# Mutating a minibinder against a Pseudoalteromonas DUF4174 protein

The target is a DUF4174 domain-containing protein from Pseudoalteromonas.

Target sequence: MLLNKTVFHLVVAIKLGMVYPAWADTYTLEQLRWQSRVLVMCALQERNLTRLAAKFNQQELDKRRLRIFANSYFGVFELNTDHMQLSPLEFQLCDDMPESTAHLIGLDGTIKASYRFENLNENTIYRDIDAMPMRQLELSRLKAR

Starting binder sequence: SREEEFEEDIEEAKEELKELIEEAPPEAAKEYAAKAKALEEKINYIIKNEKGGYGILMHLMSQLYKYIDELEEIAEKQ

A model of the two together, with the target as the first chain:
């Protein structure tokens, strides 16, 4: 039987990449310090999360070393690709945050900005990152090359 | 339940996409009708066959909204 690559990709993604086993190792926001910038989305309504996720562009995220994670009823998801994928990342940040807010964490692990979902868009996030001193240094090094 | 509420949200997004396709220019309508049909088939398969597949459904719903946003942008430029 000839496997259709699209069907095969879905089956493999479901079994191997789209569902995260409960027994797999987890990691924390602390382990992301100096690795990436992080946007944590504290959402209880999955509809709002999926609508916001559709607006991000992977190339723009990669340029800024930005990873996006969302807390939801169905688990923690990462949005740093064309996909929303279950993530083994554990964090308690949203326990103390209002519903439908997002929090931008710099490379040093500190919160640099917070947004309500109604005011959030990708360009505002990119602008806030681009204003960070560490981002300005990255940009100046690229220009000096 | 949250599962049932989420599935209702998916149906609402599907209807929103359908309305935008019906209003779109002919070339966009044809393209997005094909995309929407393919995406709906994946969603229906997961709901019917994969208990606990809400992680995948979250991803597929985000794809519905991506098409909605693209069609809204096309409409704004018309």
């Amino acid at each position: 039987m000839l496997l259709n690559k699209t069907v095969f990709h879905l089956v493999v993604a479901i079994k191997l990449g789209m569902v995260y086993p409960a027994w797999a190792d987890t990691y924390t926001l602390e382990q992301l310090r100096w690795q990436s910038r992080v946007l944590v989305m504290c959402a209880l309504q999955e509809r709002n999360l999926t609508r916001l996720a559709a607006k991000f562009n992977q190339q723009e995220l990669d340029k800024r070393r930005l990873r996006i994670f969302a807390n939801s009823y169905f688990g923690v998801f990462e949005l740093n690709t064309d996909h929303m994928q279950l993530s083994p990342l554990e964090f308690q940040l949203c326990d103390d945050m209002p519903e439908s807010t997002a929090h931008l964490i710099g490379l040093d692990g500190t919160i640099k900005a917070s947004y309500r979902f109604e005011n959030l868009n990708e360009n505002t996030i990119y602008r806030d990152i681009d204003a960070m001193p560490m981002r300005q240094l990255e940009l100046s090094r690229l220009k000096a090359r | 339940s949250r599962e049932e509420e989420f599935e209702e949200d998916i149906e609402e997004a599907k209807e929103e996409l359908k309305e935008l396709i019906e209003e779109a220019p002919p070339e966009a309508a044809k393209e997005y009708a094909a995309k929407a049909k393919a995406l709906e088939e994946k969603i229906n398969y997961i709901i019917k066959n994969e208990k606990g597949g809400y992680g995948i459904l979250m991803h597929l719903m985000s794809q519905l909204y991506k098409y909605i946003d693209e069609l809204e942008e096309i409409a704004e430029k018309q």

All structures and outcomes described here are computed, not measured by experiment.

## R2K/F6L

In the binder's first helix, R2 hydrogen-bonds to the backbone of target L44, pairs with E46 and rests on Y73, while binder F6 lies against target E46 and F74. Provided R2K/F6L is present, the binder's hold is predicted to loosen sharply. No reliable pose emerges. Arginine's branched charged group, the aromatic ring or both may matter here.

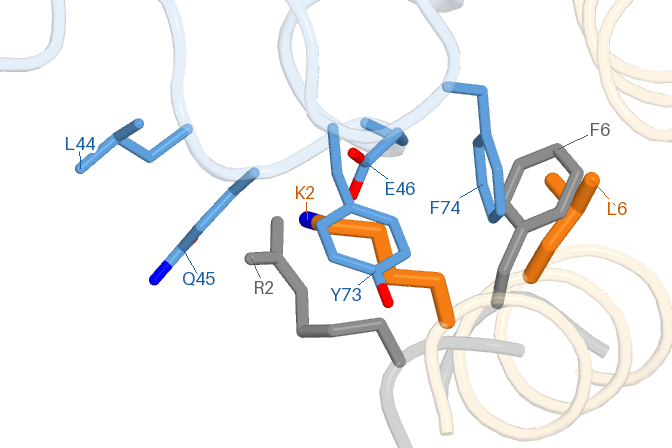
R2K/F6L near target L44, E46, Y73 and F74, with old side chains gray, new ones orange and target residues blue. Dashes in these pictures mark polar contacts in a single prediction; a bond that most other predictions lack is treated as absent in the text.

## M61D/Y65A

In the binder's third helix, M61 touches target R47 and T50, and Y65 covers target T50 and R51. The predicted verdict on M61D/Y65A is a badly impaired binder. Shortening both side chains plausibly strips away packing around T50.

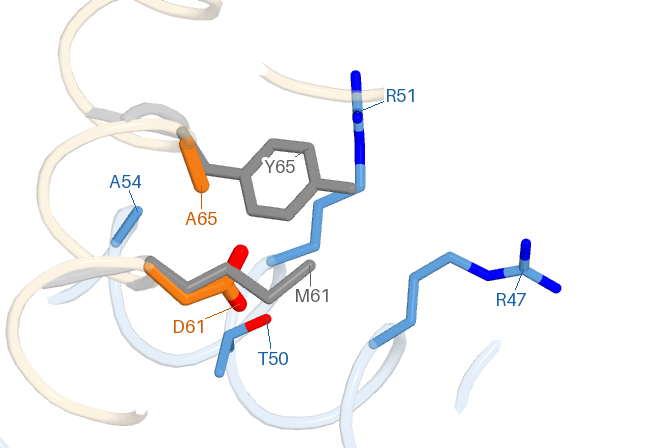
M61D/Y65A beside target R47, T50 and R51.

## F6M/E16T

This first-helix pair replaces the F6 ring beside target F74, along with E16, which grazes target R51. The binder bearing F6M/E16T is expected to engage far less tightly than the current lead, still the starting design. Losing the ring is a plausible cause, though neither mutation is isolated.

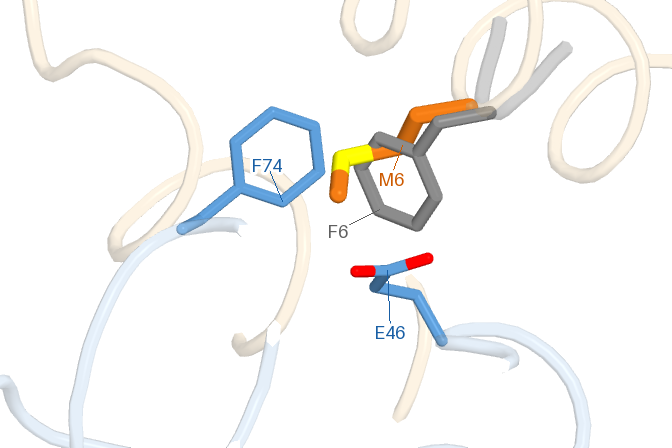
F6M beside target E46 and F74.

## I56A/Y65A

Third-helix I56 only brushes target M18 and V19, whereas Y65 lies on target T50 and R51. Against this target, I56A/Y65A is computed to be strongly unfavorable. Alanine probably covers too little surface at one or both positions.

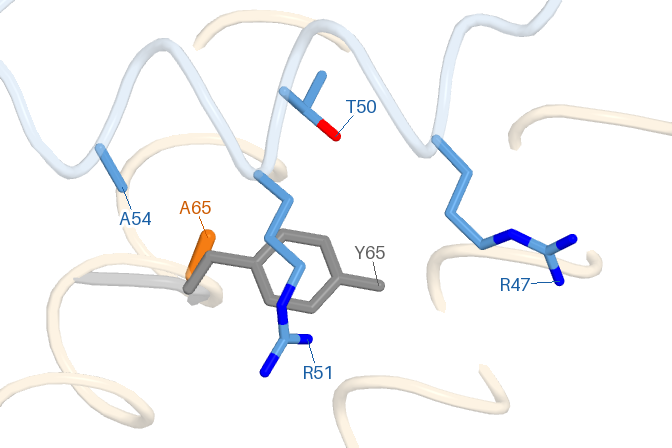
Y65A beside target T50 and R51.

## Y54L

Binder Y54, early in the third helix, leans on target F74. With Y54L present, the modelled hold loosens greatly, and no dependable pose remains. Leucine is also hydrophobic, so the result suggests that F74 prefers a broad aromatic partner.

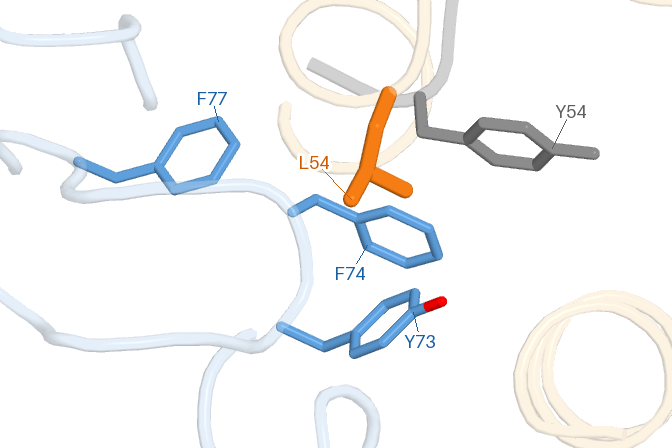
Y54L near target Y73, F74 and F77.

## M58F/Y65A

Third-helix M58 nestles among target E46, L49, T50, F74, F77 and M84, and binder Y65 covers target T50 and R51. For M58F/Y65A, the computed verdict is a severely impaired binder. A rigid ring may not fit where flexible methionine does, but Y65A could also explain the loss.

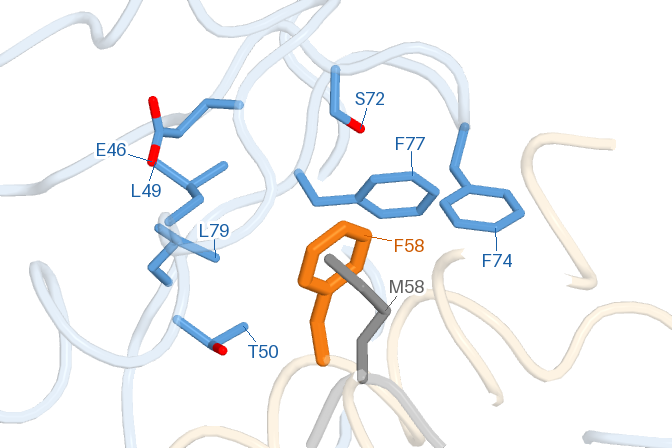
M58F among target L49, T50, F74 and F77.

## M61K

Binder M61 sits against target R47 and T50. The binder bearing M61K is predicted to engage much less tightly than the current lead. It cannot be placed with confidence; perhaps a positive charge near R47 is costly in the starting arrangement.

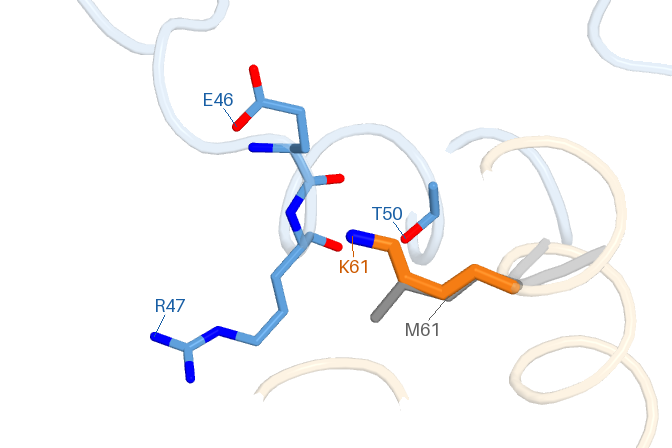
M61K near target E46, R47 and T50.

## F6M/D9R

In the first helix, F6 contacts target E46 and F74, and D9 forms a salt bridge with target R47. F6M/D9R is modelled as highly unfavorable. Reversing the charge likely turns attraction into repulsion, and the missing ring may add to the cost.

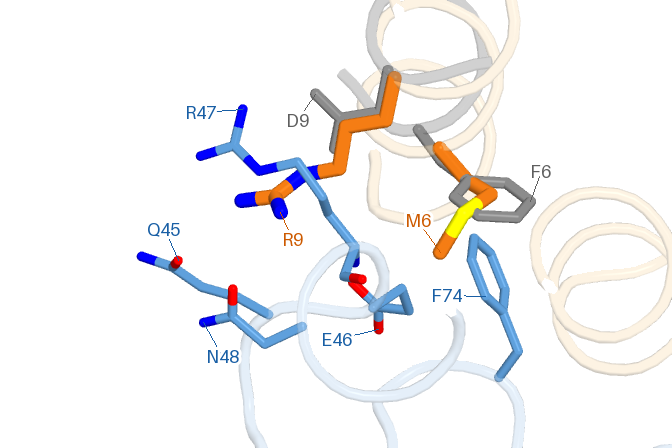
F6M/D9R near target E46, R47 and F74.

## M61K/S62T

Binder M61 touches target R47 and T50, and its neighbor S62 touches target T50 and M84. Provided M61K/S62T is present, the predicted hold tightens, and this variant becomes the current lead.

The binder shifts, setting K61 on target T50 and T62 on target A53 and A54. Binder E5, H59 and K66 gain contacts with target R47, T81 and A54, respectively. Meanwhile, R2 loses its salt bridge and F6 its packing with target E46, and D9 stops resting on target R47.

Since M61K alone is harmful, S62T makes the difference in this background. Threonine's extra methyl group may favor the small alanines and a pose that accommodates lysine. Whether S62T would help alone is untested.

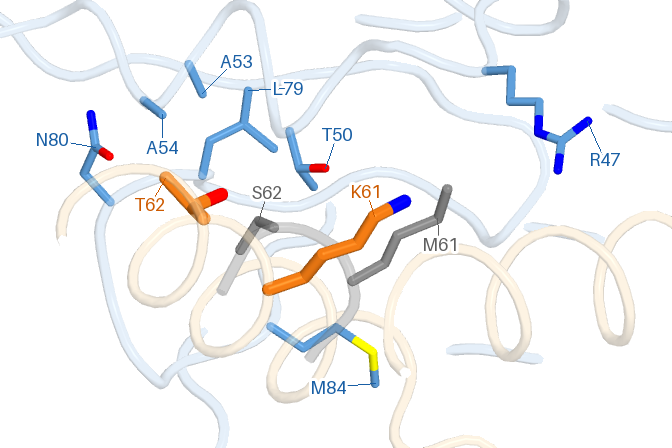
M61K/S62T near target R47, T50, A53 and A54.

## E3F/Y54V

Binder E3, in the first helix, and Y54 both contact target F74. The predicted verdict on E3F/Y54V is a greatly impaired binder. Removing the ring at position 54 echoes Y54L, although E3F may contribute.

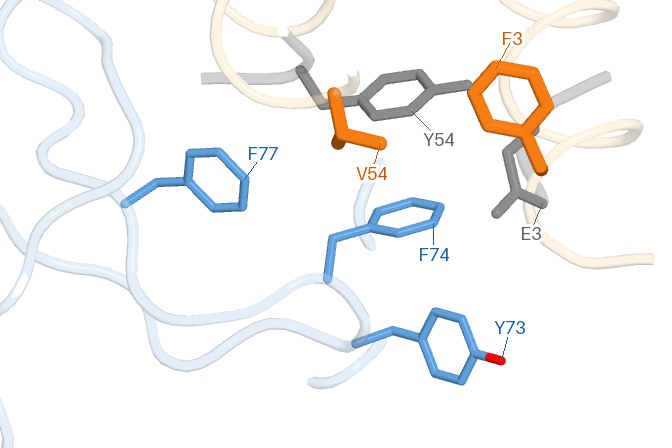
E3F/Y54V around target Y73, F74 and F77.

## I56V

In the current lead, I56 makes only glancing contact with target D82. The binder bearing I56V is expected to engage more tightly, and the mutation is carried forward. V56 settles against target M84, and binder D69 gains a salt bridge with target R51. Trimming one carbon may let this hydrophobic side chain seat more comfortably.

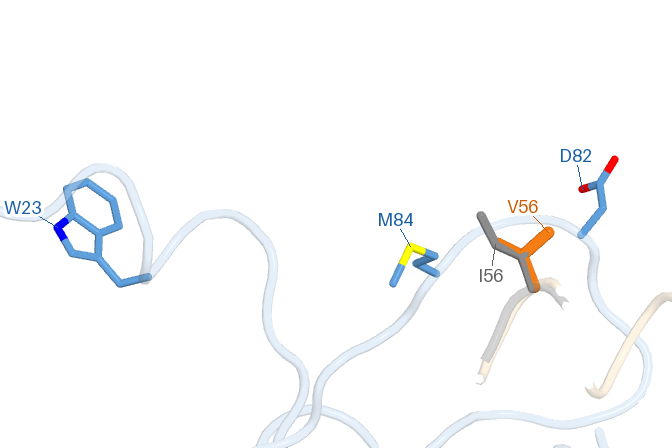
I56V near target W23, D82 and M84.

## E5P/I68Y

First-helix E5 now just skims target R47, and third-helix I68 has no consistent target partner. E5P/I68Y is computed to be very unfavorable. Lost contacts hardly explain this; proline may disrupt its helix, or tyrosine may crowd the binder's own fold.

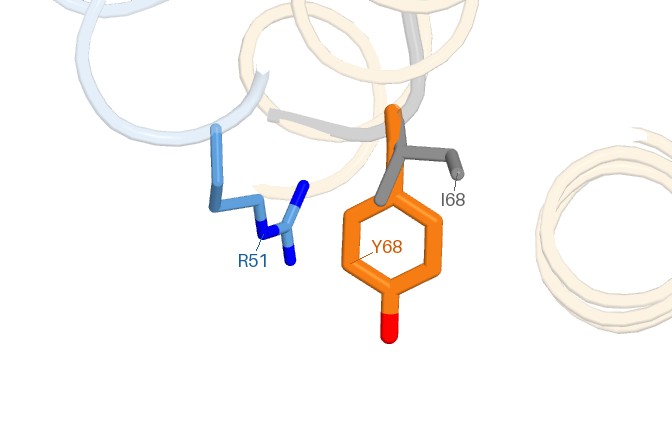
I68Y with target R51.

## E3Y/G53L

Binder E3 rests on target F74, while G53 sits in a binder loop without lasting target contact. With E3Y/G53L present, the hold is predicted to loosen drastically. Tyrosine may fit poorly beside F74, or the loop may need glycine's backbone freedom.

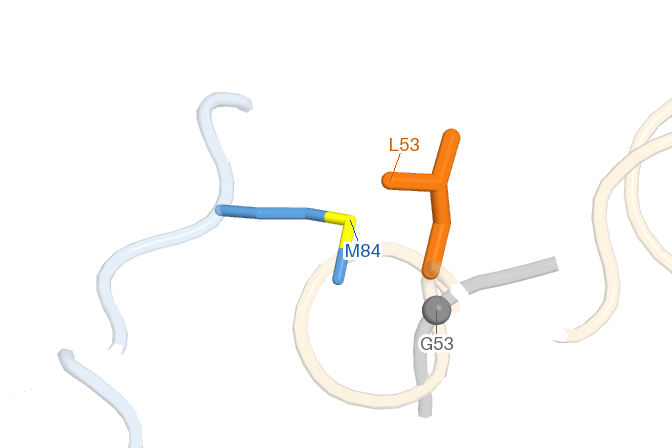
G53L with target M84.

## R2V/Y54W

Binder R2 now lies against target Y73, and Y54 against target F74. For R2V/Y54W, the modelled verdict is an impaired binder. V2 touches both target rings and W54 keeps F74, but the pose moves and binder K66 loses a hydrogen bond to the backbone of target F56. New first-helix contacts with target Y73 and E46 apparently do not compensate.

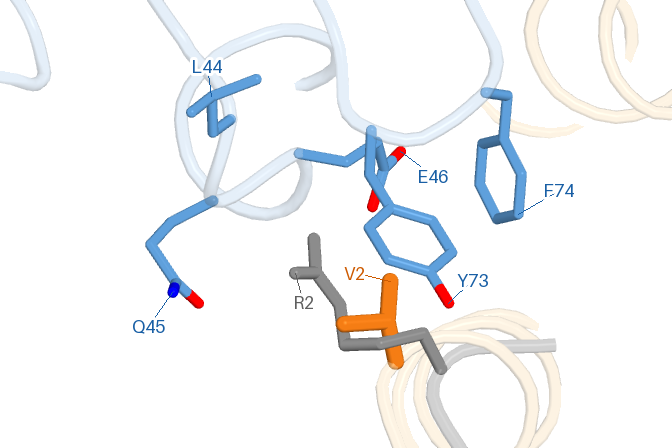
R2V near target L44, Y73 and F74.

## R2L/Y54F

The same binder positions, facing target Y73 and F74, receive leucine and phenylalanine. The binder bearing R2L/Y54F is predicted to engage far less tightly than the current lead. Both contacts survive in a shifted pose, and binder D9 gains a salt bridge with target R47, so the contacts do not explain the decline.

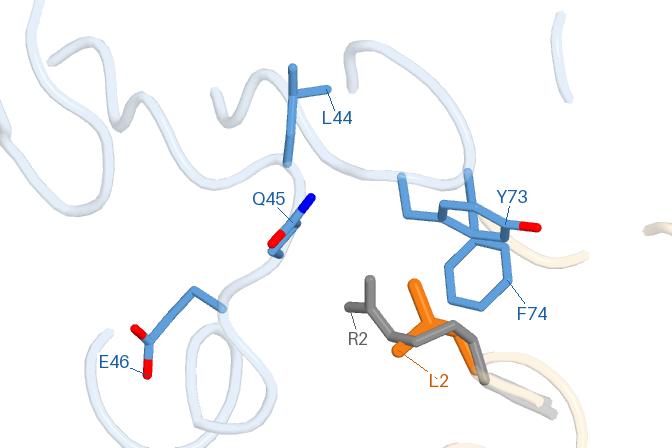
R2L near target L44, Y73 and F74.

## E3K

Binder E3, which touches target F74, now changes alone. E3K is computed to be strongly unfavorable, leaving no trustworthy pose. The F74 contact offers no clear reason. Glutamate may help stabilize the start of the helix, where negative charge is generally preferred.

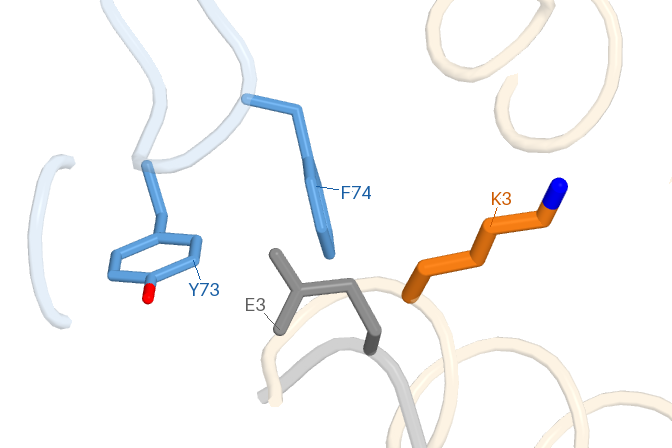
E3K beside target Y73 and F74.

## D9A/T62Y

In the current lead, D9 has no stable target contact, while T62 fits against target A53 and A54. Provided D9A/T62Y is present, the expected hold weakens severely. Tyrosine is probably too bulky for threonine's place, though D9A cannot be cleared of blame.

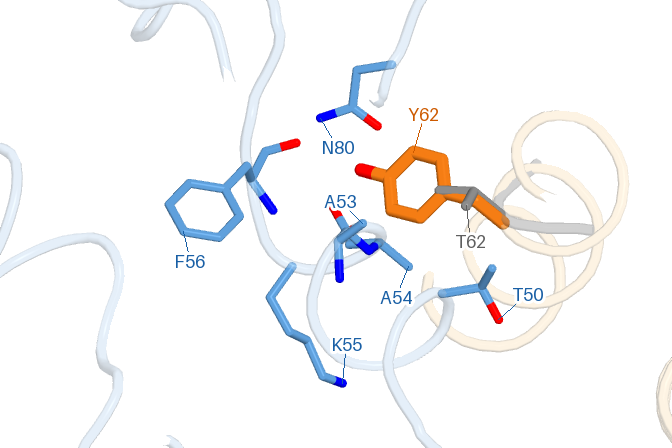
T62Y near target T50, A53 and A54.

## D69F

Third-helix D69 forms salt bridges with target R51 and K55. The predicted verdict on D69F is a roughly equivalent binder, so the current lead stays. F69 lies across target R51, A54 and K55, and binder E16 picks up a salt bridge with R51. These gains seem to balance the lost charge pairs.

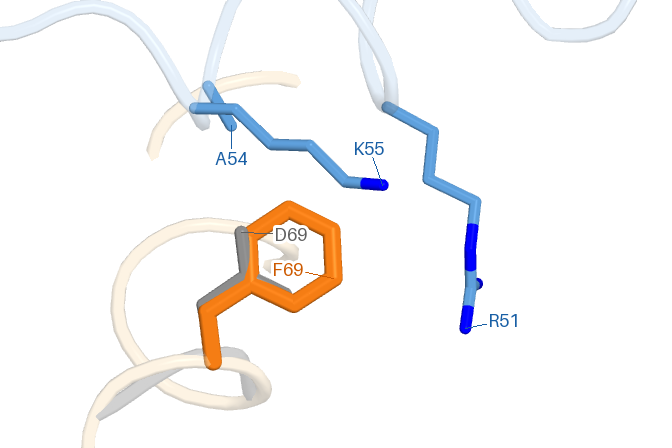
D69F beside target R51, A54 and K55.

## E50V/D69F

Binder E50 is a loop residue with no regular target partner, and D69 pairs with target R51 and K55. The binder bearing E50V/D69F is predicted to engage far more tightly than the current lead, and both mutations are kept.

V50 reaches target F8, and binder D9 regains its packing and salt bridge with target R47. Binder F69 and E16 make the same contacts as in the D69F variant. Because D69F alone changes little, E50V appears to drive the gain, probably by adding a hydrophobic contact. Whether it needs F69 is unknown.

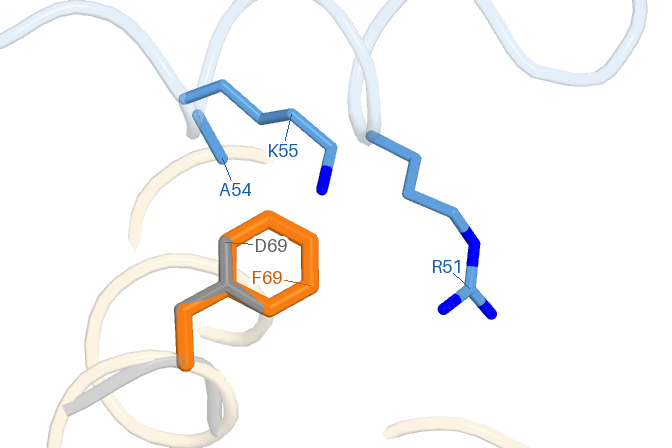
D69F, from the E50V/D69F variant, with target R51, A54 and K55.

## What the target wants from a binder

The best design overall is E50V/I56V/M61K/S62T/D69F. Its interface is modelled with confidence, and it is predicted to bind far better than the start.

Final binder sequence: SREEEFEEDIEEAKEELKELIEEAPPEAAKEYAAKAKALEEKINYIIKNVKGGYGVLMHLKTQLYKYIFELEEIAEKQ

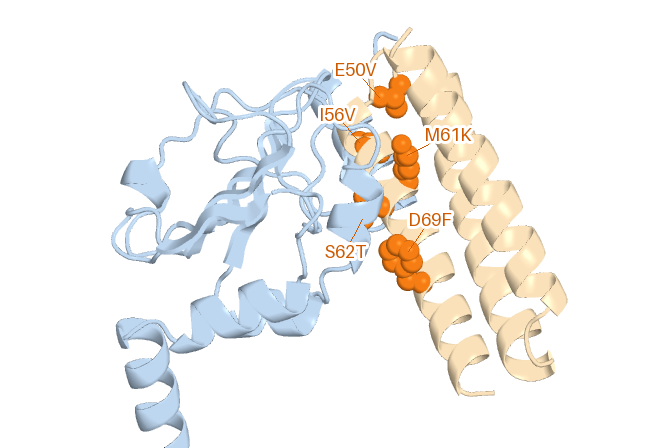
The final complex, with the target pale blue, the binder pale orange and the mutated side chains as orange spheres.

The predictions favor surrounding target Y73 and F74 with binder R2, E3, F6 and Y54. Single mutations support glutamate at position 3 and tyrosine at 54. The case for R2 and F6 rests on paired changes, as does that for M58 against target T50 and F77, and for Y65 against target T50 and R51.

They also favor compact, branched side chains: valine at binder position 50 for target F8, valine at 56 for target L16, M84 and L86, and threonine at 62 for target A53 and A54. Acidic binder residues D9 and E16 complement target R47 and R51, while binder position 69 accepts either aspartate or phenylalanine before E50V is added.

The predictions disfavor losing the rings at binder positions 6, 54 and 65, placing positive charge at 3 or 9, and introducing K61 without T62. A bulky residue at 62, proline in the first helix and replacement of G53 also look risky, although each is tested only alongside another mutation.